# Side-chain substitutions in a minibinder against an acetyltransferase

The binder covered a surface of the acetyltransferase made up of a helical region with exposed aromatic side chains, a neighbouring group of strands, and their flanking loops. Predicted structures and a model's assessment of them supplied every contact and outcome described here; nothing was measured.

Target sequence: MSVGYEAVRKLTAVDLIDGFDCGEPALNLFLQRFALTNQKANSAQTYVCCQDGAVVAFYSLAVGSIDPLVAPARVLKGMARHPVPVMILARLAVDQHHQARGLGKAMLKDALMRTAQAADIAGIRCLLVHAKDDTARRWYEAWEFEPSPTDPYHLFLLLKDLKAMLSG

Starting binder sequence: SLEEELRLEKELLDIMAEIEMLMKELEVQMIKNNIPFGHHGHHGHGNGKPTPKILQLMKEIYELMMKFDAKYEELYEVVLKRKQ

Backbone model:
Amino acid sequence: MSVGYEAVRKLTAVDLIDGFDCGEPALNLFLQRFALTNQKANSAQTYVCCQDGAVVAFYSLAVGSIDPLVAPARVLKGMARHPVPVMILARLAVDQHHQARGLGKAMLKDALMRTAQAADIAGIRCLLVHAKDDTARRWYEAWEFEPSPTDPYHLFLLLKDLKAMLSG
Amino acid sequence: SLEEELRLEKELLDIMAEIEMLMKELEVQMIKNNIPFGHHGHHGHGNGKPTPKILQLMKEIYELMMKFDAKYEELYEVVLKRKQ
Repeated sequence: MSVGYEAVRKLTAVDLIDGFDCGEPALNLFLQRFALTNQKANSAQTYVCCQDGAVVAFYSLAVGSIDPLVAPARVLKGMARHPVPVMILARLAVDQHHQARGLGKAMLKDALMRTAQAADIAGIRCLLVHAKDDTARRWYEAWEFEPSPTDPYHLFLLLKDLKAMLSG
Repeated sequence: SLEEELRLEKELLDIMAEIEMLMKELEVQMIKNNIPFGHHGHHGHGNGKPTPKILQLMKEIYELMMKFDAKYEELYEVVLKRKQ
């Protein structure tokens, strides 16, 4: 039987990924074909949770900045009209045989923690997610992410709110 | 088609190469401005505020990431149709 999940860490070339299936073929394909290449290019860092050496969940983080016009008012408070530095949670997926066990929540918490740790480095204001559909959008909204005024599938979590969630 | 799939994959790799070049420049700019990058000294040396150049590089990286995602959706649709 399962002994439990290993600690979240960066994806490596020796991790077993061929069996990963989160039920979303586009996310499966990204892990299989592009995650390591993106990591080597330093465009996004992919973090995995493994069981018995096999990847059962992953998410990807990247840094970026956005036009202030697309950010919620709370993100802009006290800022000049300059691009807003953000951490981007580009993808988050859990293998379908491991869903509904709190692993998605655990992966998001790990991403929040890494975002908080990185925030002092580049002046990161918030965590930005791109929700693929309404189900994902509602899931992130339940975590108190706020939608962009220009695109409801782009959602923001202000750094101070993110840190408060990690404390409580 | 396979030809279309290969073309789209090439375009995706080209976008990734552009991002890699911008990320290298971003690292140079962060070092020049005493902003910690990776595991480096941190306390008391940098102000932690990005310069206009750093913010612009981060914006260009984000825009390329969005371009990658859009092209990736095209590739996925081609792959799905070929499997049928």

The 84-residue binder comprised two helices joined by a loop. Each variant introduced one substitution into the incumbent, the best design up to that point, and was compared with it.

## L55H

Histidine replaced Leu55, a second-helix residue that lay against target Pro83 and Pro85 and hydrogen-bonded through its backbone to Ser65. The variant was predicted to bind far worse. It could not be placed reliably on the target, so any explanation is tentative, but a polar ring may have suited the prolines poorly.

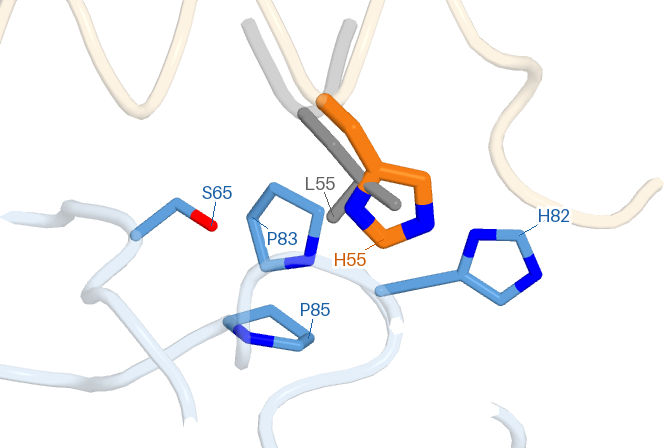
L55H beside target Ser65, His82, Pro83 and Pro85, with the old side chain in gray, the new one in orange and target residues in blue. In every panel, a dashed line is a polar contact in that particular model; some don't hold up in repeat predictions, and the text doesn't count them.

## L55T

The same leucine, with its two proline contacts, was exchanged for threonine. Predicted binding was worse, and the binder's placement was again uncertain. Taken together, the two variants suggested that this site favored a sizeable aliphatic side chain.

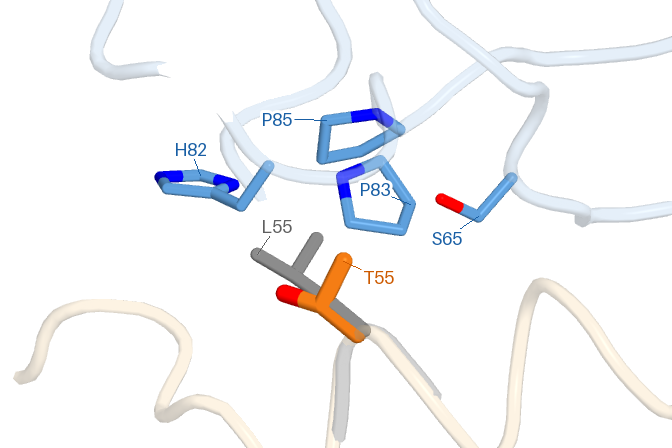
L55T with target Ser65, His82, Pro83 and Pro85.

## Y76V

Late in the second helix, Tyr76 rested on target Pro25 and Ala26 and was changed to valine. This variant was predicted to bind far better and became the incumbent. Val76 kept only the Ala26 contact, but binder Leu75 now met target Leu29, and binder Leu80 reached Pro25. The smaller side chain probably let the helix end settle closer. That apparently outweighed the loss of packing between binder Ile35 and target Ile121, and the approach of binder Arg82 to the target's like-charged Arg33.

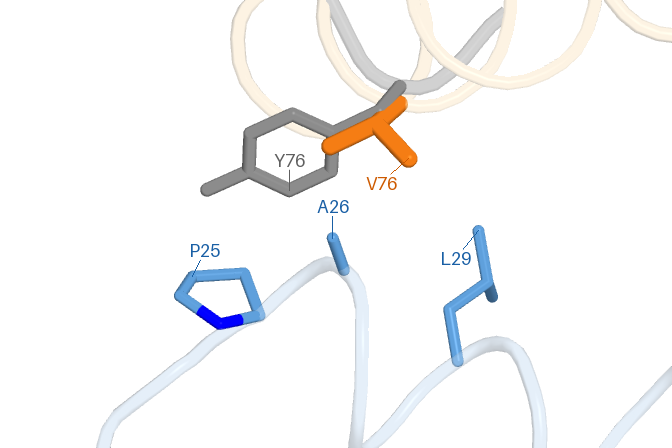
Y76V with target Pro25, Ala26 and Leu29.

## E20K

Lysine reversed the charge of Glu20, which touched target Ala41 from the first helix. Predicted binding was essentially unchanged, and glutamate was retained. Lys20 made the same contact, which presumably depended on the side chain's carbon stem more than its charge.

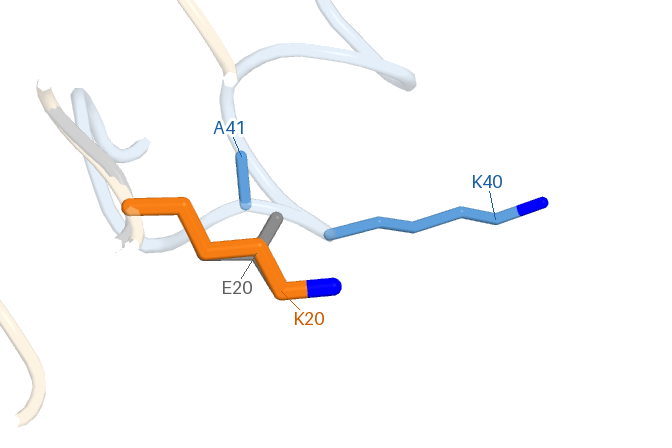
E20K with target Lys40 and Ala41.

## L80R

Leu80, near the binder's C terminus and now against target Pro25, was replaced by arginine. The model predicted worse binding. Arg80 found no stable partner, suggesting that a useful nonpolar contact had been lost without compensation.

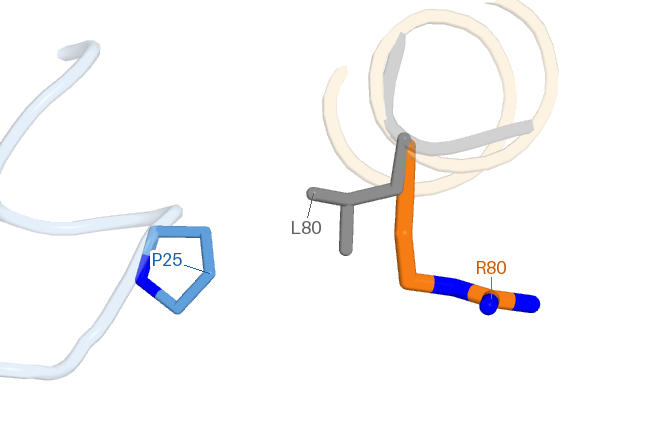
L80R beside target Pro25.

## M65H

Midway along the second helix, histidine took the place of Met65, which contacted Ala62 on a target strand. Binding was predicted to be better, and the substitution was carried forward. His65 preserved that contact and added a hydrogen bond to the backbone of target Ser43, while binder Tyr62 lost its bond to target His130. The new bond may have contributed, although a less flexible side chain might simply have fitted better.

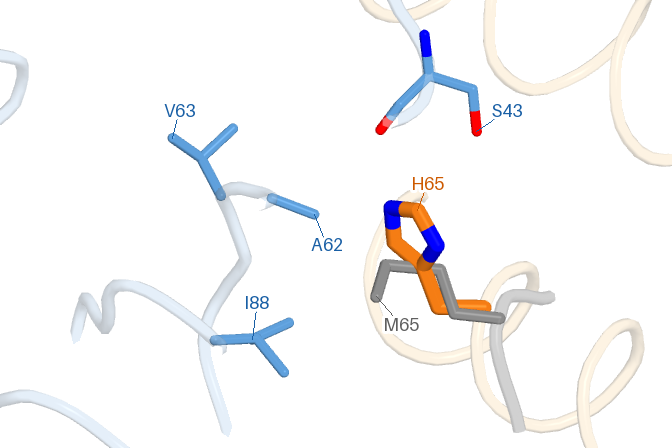
M65H with target Ser43, Ala62, Val63 and Ile88.

## Y72F

Tyr72 of the second helix nestled among target Ala26, Leu29, Phe30 and Phe34, hydrogen-bonding to the backbones of Ala26 and Phe30. Changing it to phenylalanine made little difference to predicted binding, and the incumbent stood. Phe72 kept all four neighbours without the hydrogen bonds, and binder Met66 gained a contact with target His154. The ring therefore seemed more important than the hydroxyl.

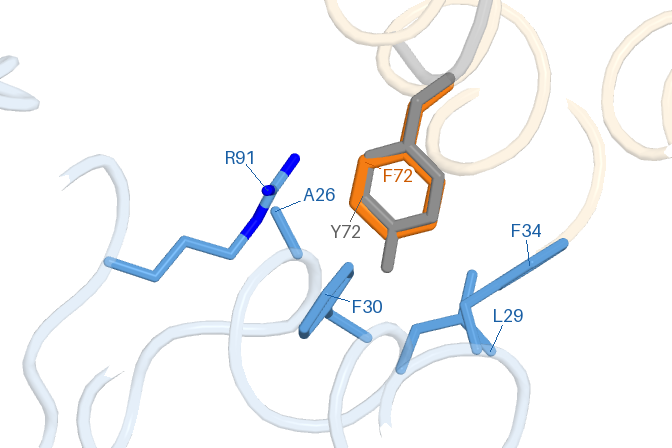
Y72F with target Ala26, Leu29, Phe30, Phe34 and Arg91.

## E9R

In the first helix, arginine replaced Glu9, which formed a salt bridge with target Arg33. The variant was predicted to bind worse. Arg9 only grazed target Arg33 and Phe34, and the bridge from binder Glu5 to Arg33 also disappeared. Repulsion between the arginines probably disturbed both pairings.

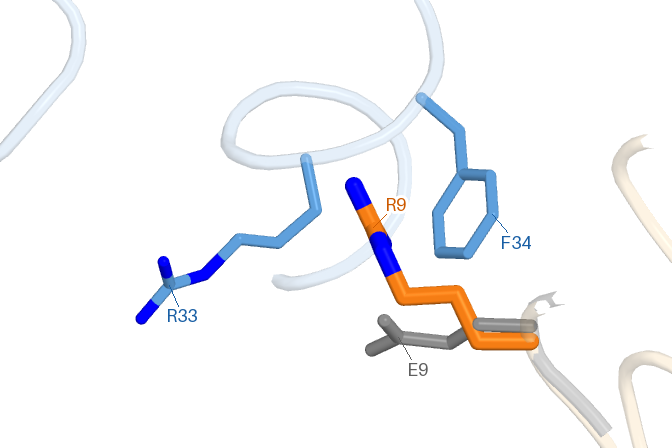
E9R with target Arg33 and Phe34.

## G46Y

Gly46 in the binder's loop, in marginal contact with target Asp120, was changed to tyrosine. The prediction was about level with that for the incumbent, which was kept. Despite its size, Tyr46 merely brushed target Asp120 and Ile121, so the position was probably too peripheral to matter.

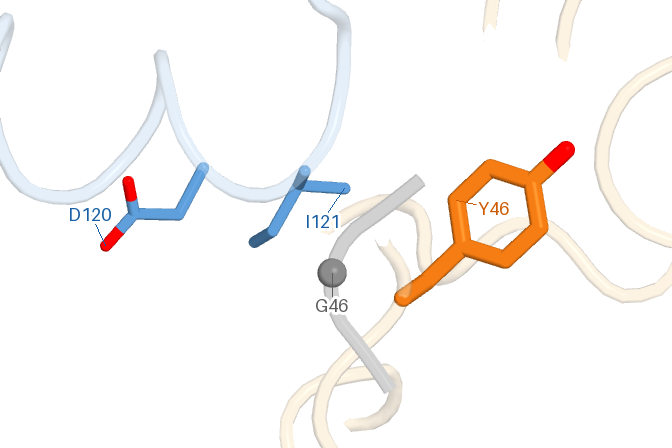
G46Y with target Asp120 and Ile121.

## I19V

Ile19, lying against target Ser43 from the first helix, was shortened to valine. Predicted binding scarcely moved, and isoleucine stayed. Val19 still reached Ser43, but binder His65 lost its hydrogen bond to that residue, a hint that the bond contributed little.

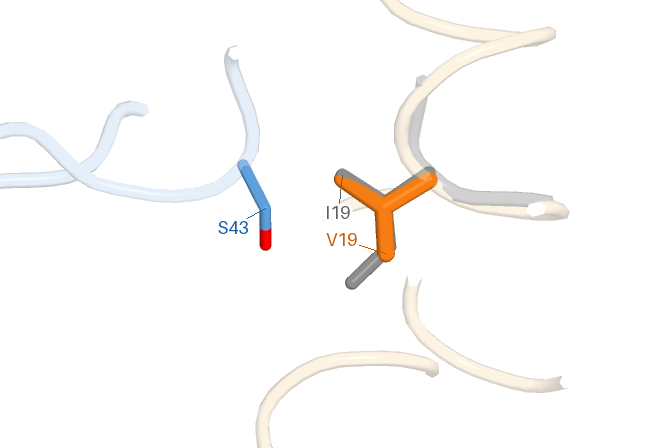
I19V beside target Ser43.

## M16V

Valine was substituted for Met16, a first-helix residue that lay across target Thr37 and Asn38. Predicted to bind better, this variant became the incumbent. Val16 retained only the Asn38 contact, while binder Glu9 gained packing against target Phe34, and binder Phe68 against target Phe30. Reduced bulk may have allowed both binder helices to sit more snugly on the aromatic patch.

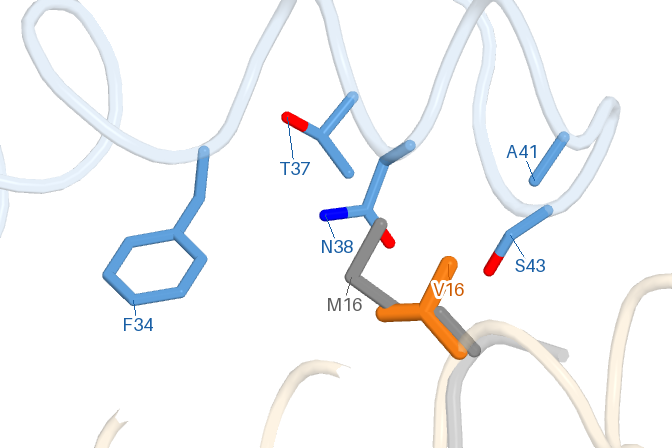
M16V with target Phe34, Thr37, Asn38, Ala41 and Ser43.

## M66L

Met66 in the second helix leaned on target His130 and was exchanged for leucine. No clear change in binding was predicted, so methionine remained. Leu66 hardly reached His130, but binder Tyr62 now packed against that histidine and hydrogen-bonded to it. Binder Pro50 and Met58 both lost contact with target Ala122, and these gains and losses may have cancelled.

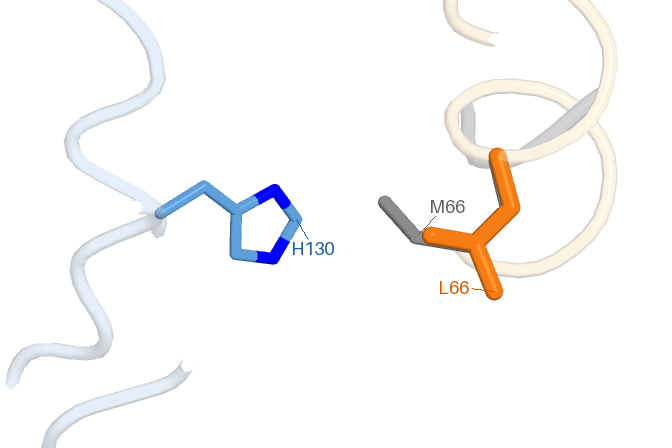
M66L beside target His130.

## L12Y

Tyrosine replaced Leu12, which met target Phe34 from the first helix. The result was worse predicted binding. Tyr12 kept that contact and hydrogen-bonded to target Asn38, and binder Phe37 reached target Ile121. However, binder Phe68 parted from target Phe30 and Phe34, and binder Leu75 from target Leu29. The larger ring probably wedged the second helix away from this hydrophobic surface.

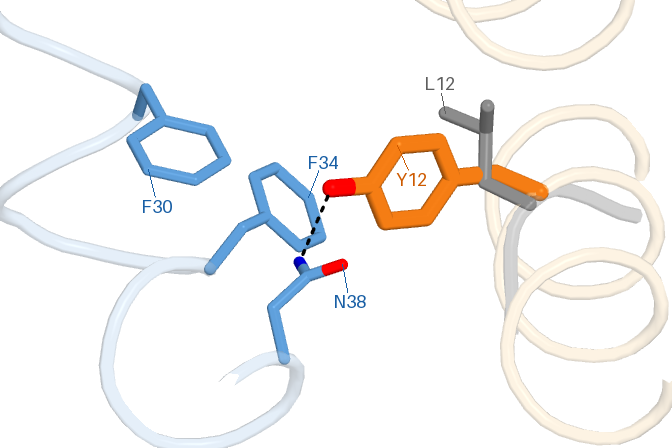
L12Y with target Phe30, Phe34 and Asn38.

## I35M

The binder's loop residue Ile35, by now only skimming target Asp120, Ile121 and Ala122, was changed to methionine. The variant was predicted to bind about as well as the incumbent and was not adopted. Met35 made only glancing contact with Ile121, consistent with a minor role for either side chain.

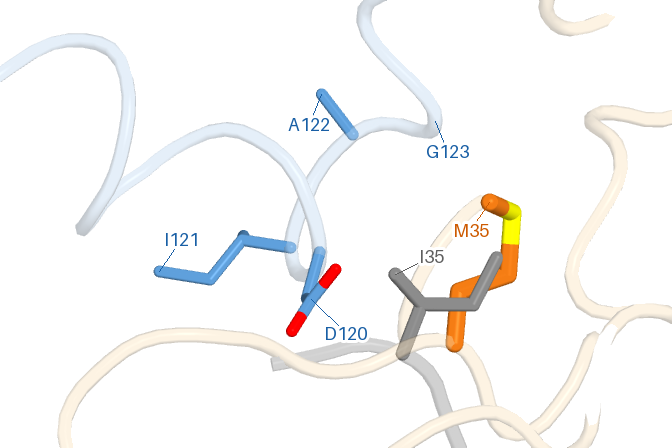
I35M with target Asp120, Ile121, Ala122 and Gly123.

## M58F

Met58 in the second helix touched target Gly64, Ser65, Pro85 and Ala122 and shared a backbone-to-backbone hydrogen bond with Ser65. With phenylalanine in its place, predicted binding was similar, and the incumbent was retained. Phe58 lay against target Val63, Gly64 and Pro85, and binder Tyr62 also reached Gly64. This new packing may have offset the loss of the hydrogen bonds from binder positions 55, 58 and 59 to Ser65, and of binder Met66's contact with target His130.

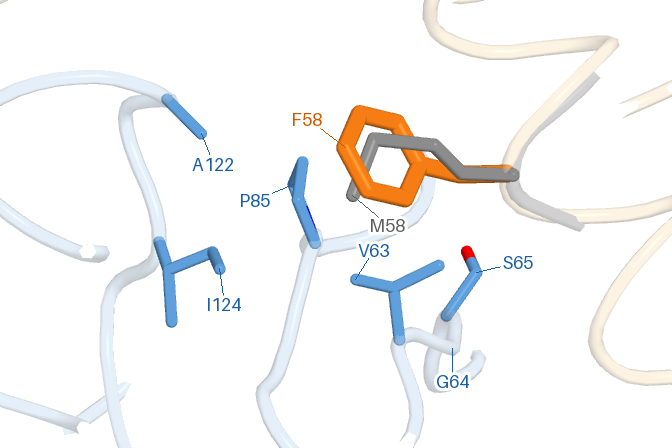
M58F with target Val63, Gly64, Ser65, Pro85, Ala122 and Ile124.

## H65L

Leucine replaced binder His65, which contacted target Ser43 and Ala62 and hydrogen-bonded to the Ser43 backbone. The two designs were predicted to bind comparably, and histidine was kept. Leu65 touched only Ala62, and binder Leu75 lost its contact with target Leu29. Because leucine matched histidine without the hydrogen bond, shape or reduced flexibility seemed the likelier source of the earlier gain over methionine.

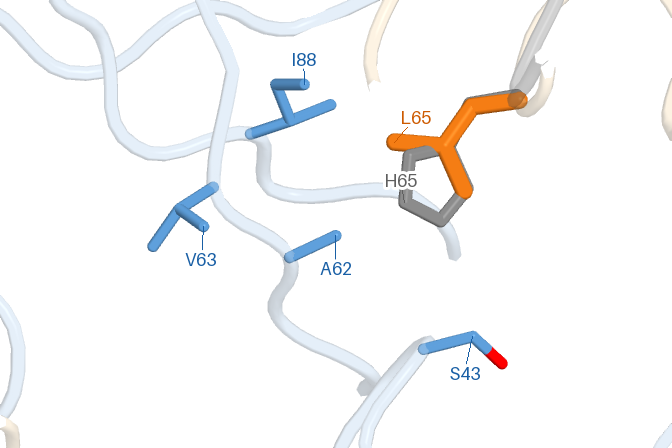
H65L with target Ser43, Ala62, Val63 and Ile88.

## M16V+M65H+Y76V

The best design overall carried M16V+M65H+Y76V. It was predicted to bind far better than the starting binder, and its interface was modelled with confidence.

Final binder sequence: SLEEELRLEKELLDIVAEIEMLMKELEVQMIKNNIPFGHHGHHGHGNGKPTPKILQLMKEIYELHMKFDAKYEELVEVVLKRKQ

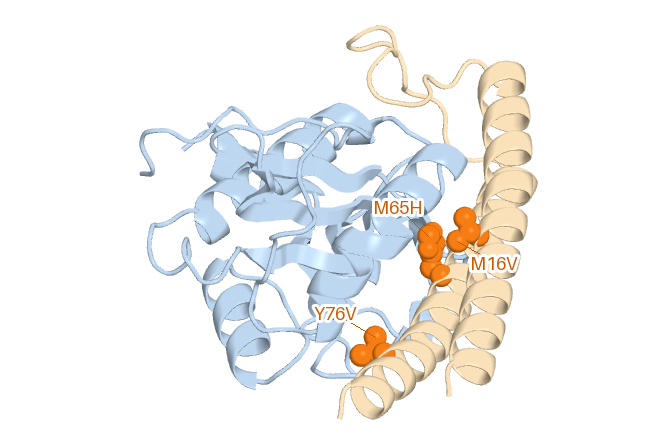
The final complex, with the target in pale blue, the binder in pale orange and the M16V+M65H+Y76V side chains as orange spheres.

On the target's helical region, the predictions favored close hydrophobic coverage of Pro25, Ala26, Leu29, Phe30 and Phe34. The binder supplied this with aromatic rings at positions 68 and 72 and leucines at 12, 75 and 80, helped by compact valines at 16 and 76. Acidic residues complemented the nearby charges, with binder Glu5 and Glu9 facing target Arg33, and binder Asp69, which was never varied, facing target Arg91.

Over the strands and adjoining loops, the predictions favored leucine at binder position 55 and histidine or leucine at 65. Methionine and phenylalanine served similarly at 58, alongside the broad packing of the untested Tyr62. Binder positions 19, 20, 35, 46 and 66 tolerated the substitutions tried, as did 72 with its ring preserved. The predictions argued against polar replacements at 55, arginine at 9 or 80, and bulky tyrosine at 12 or 76.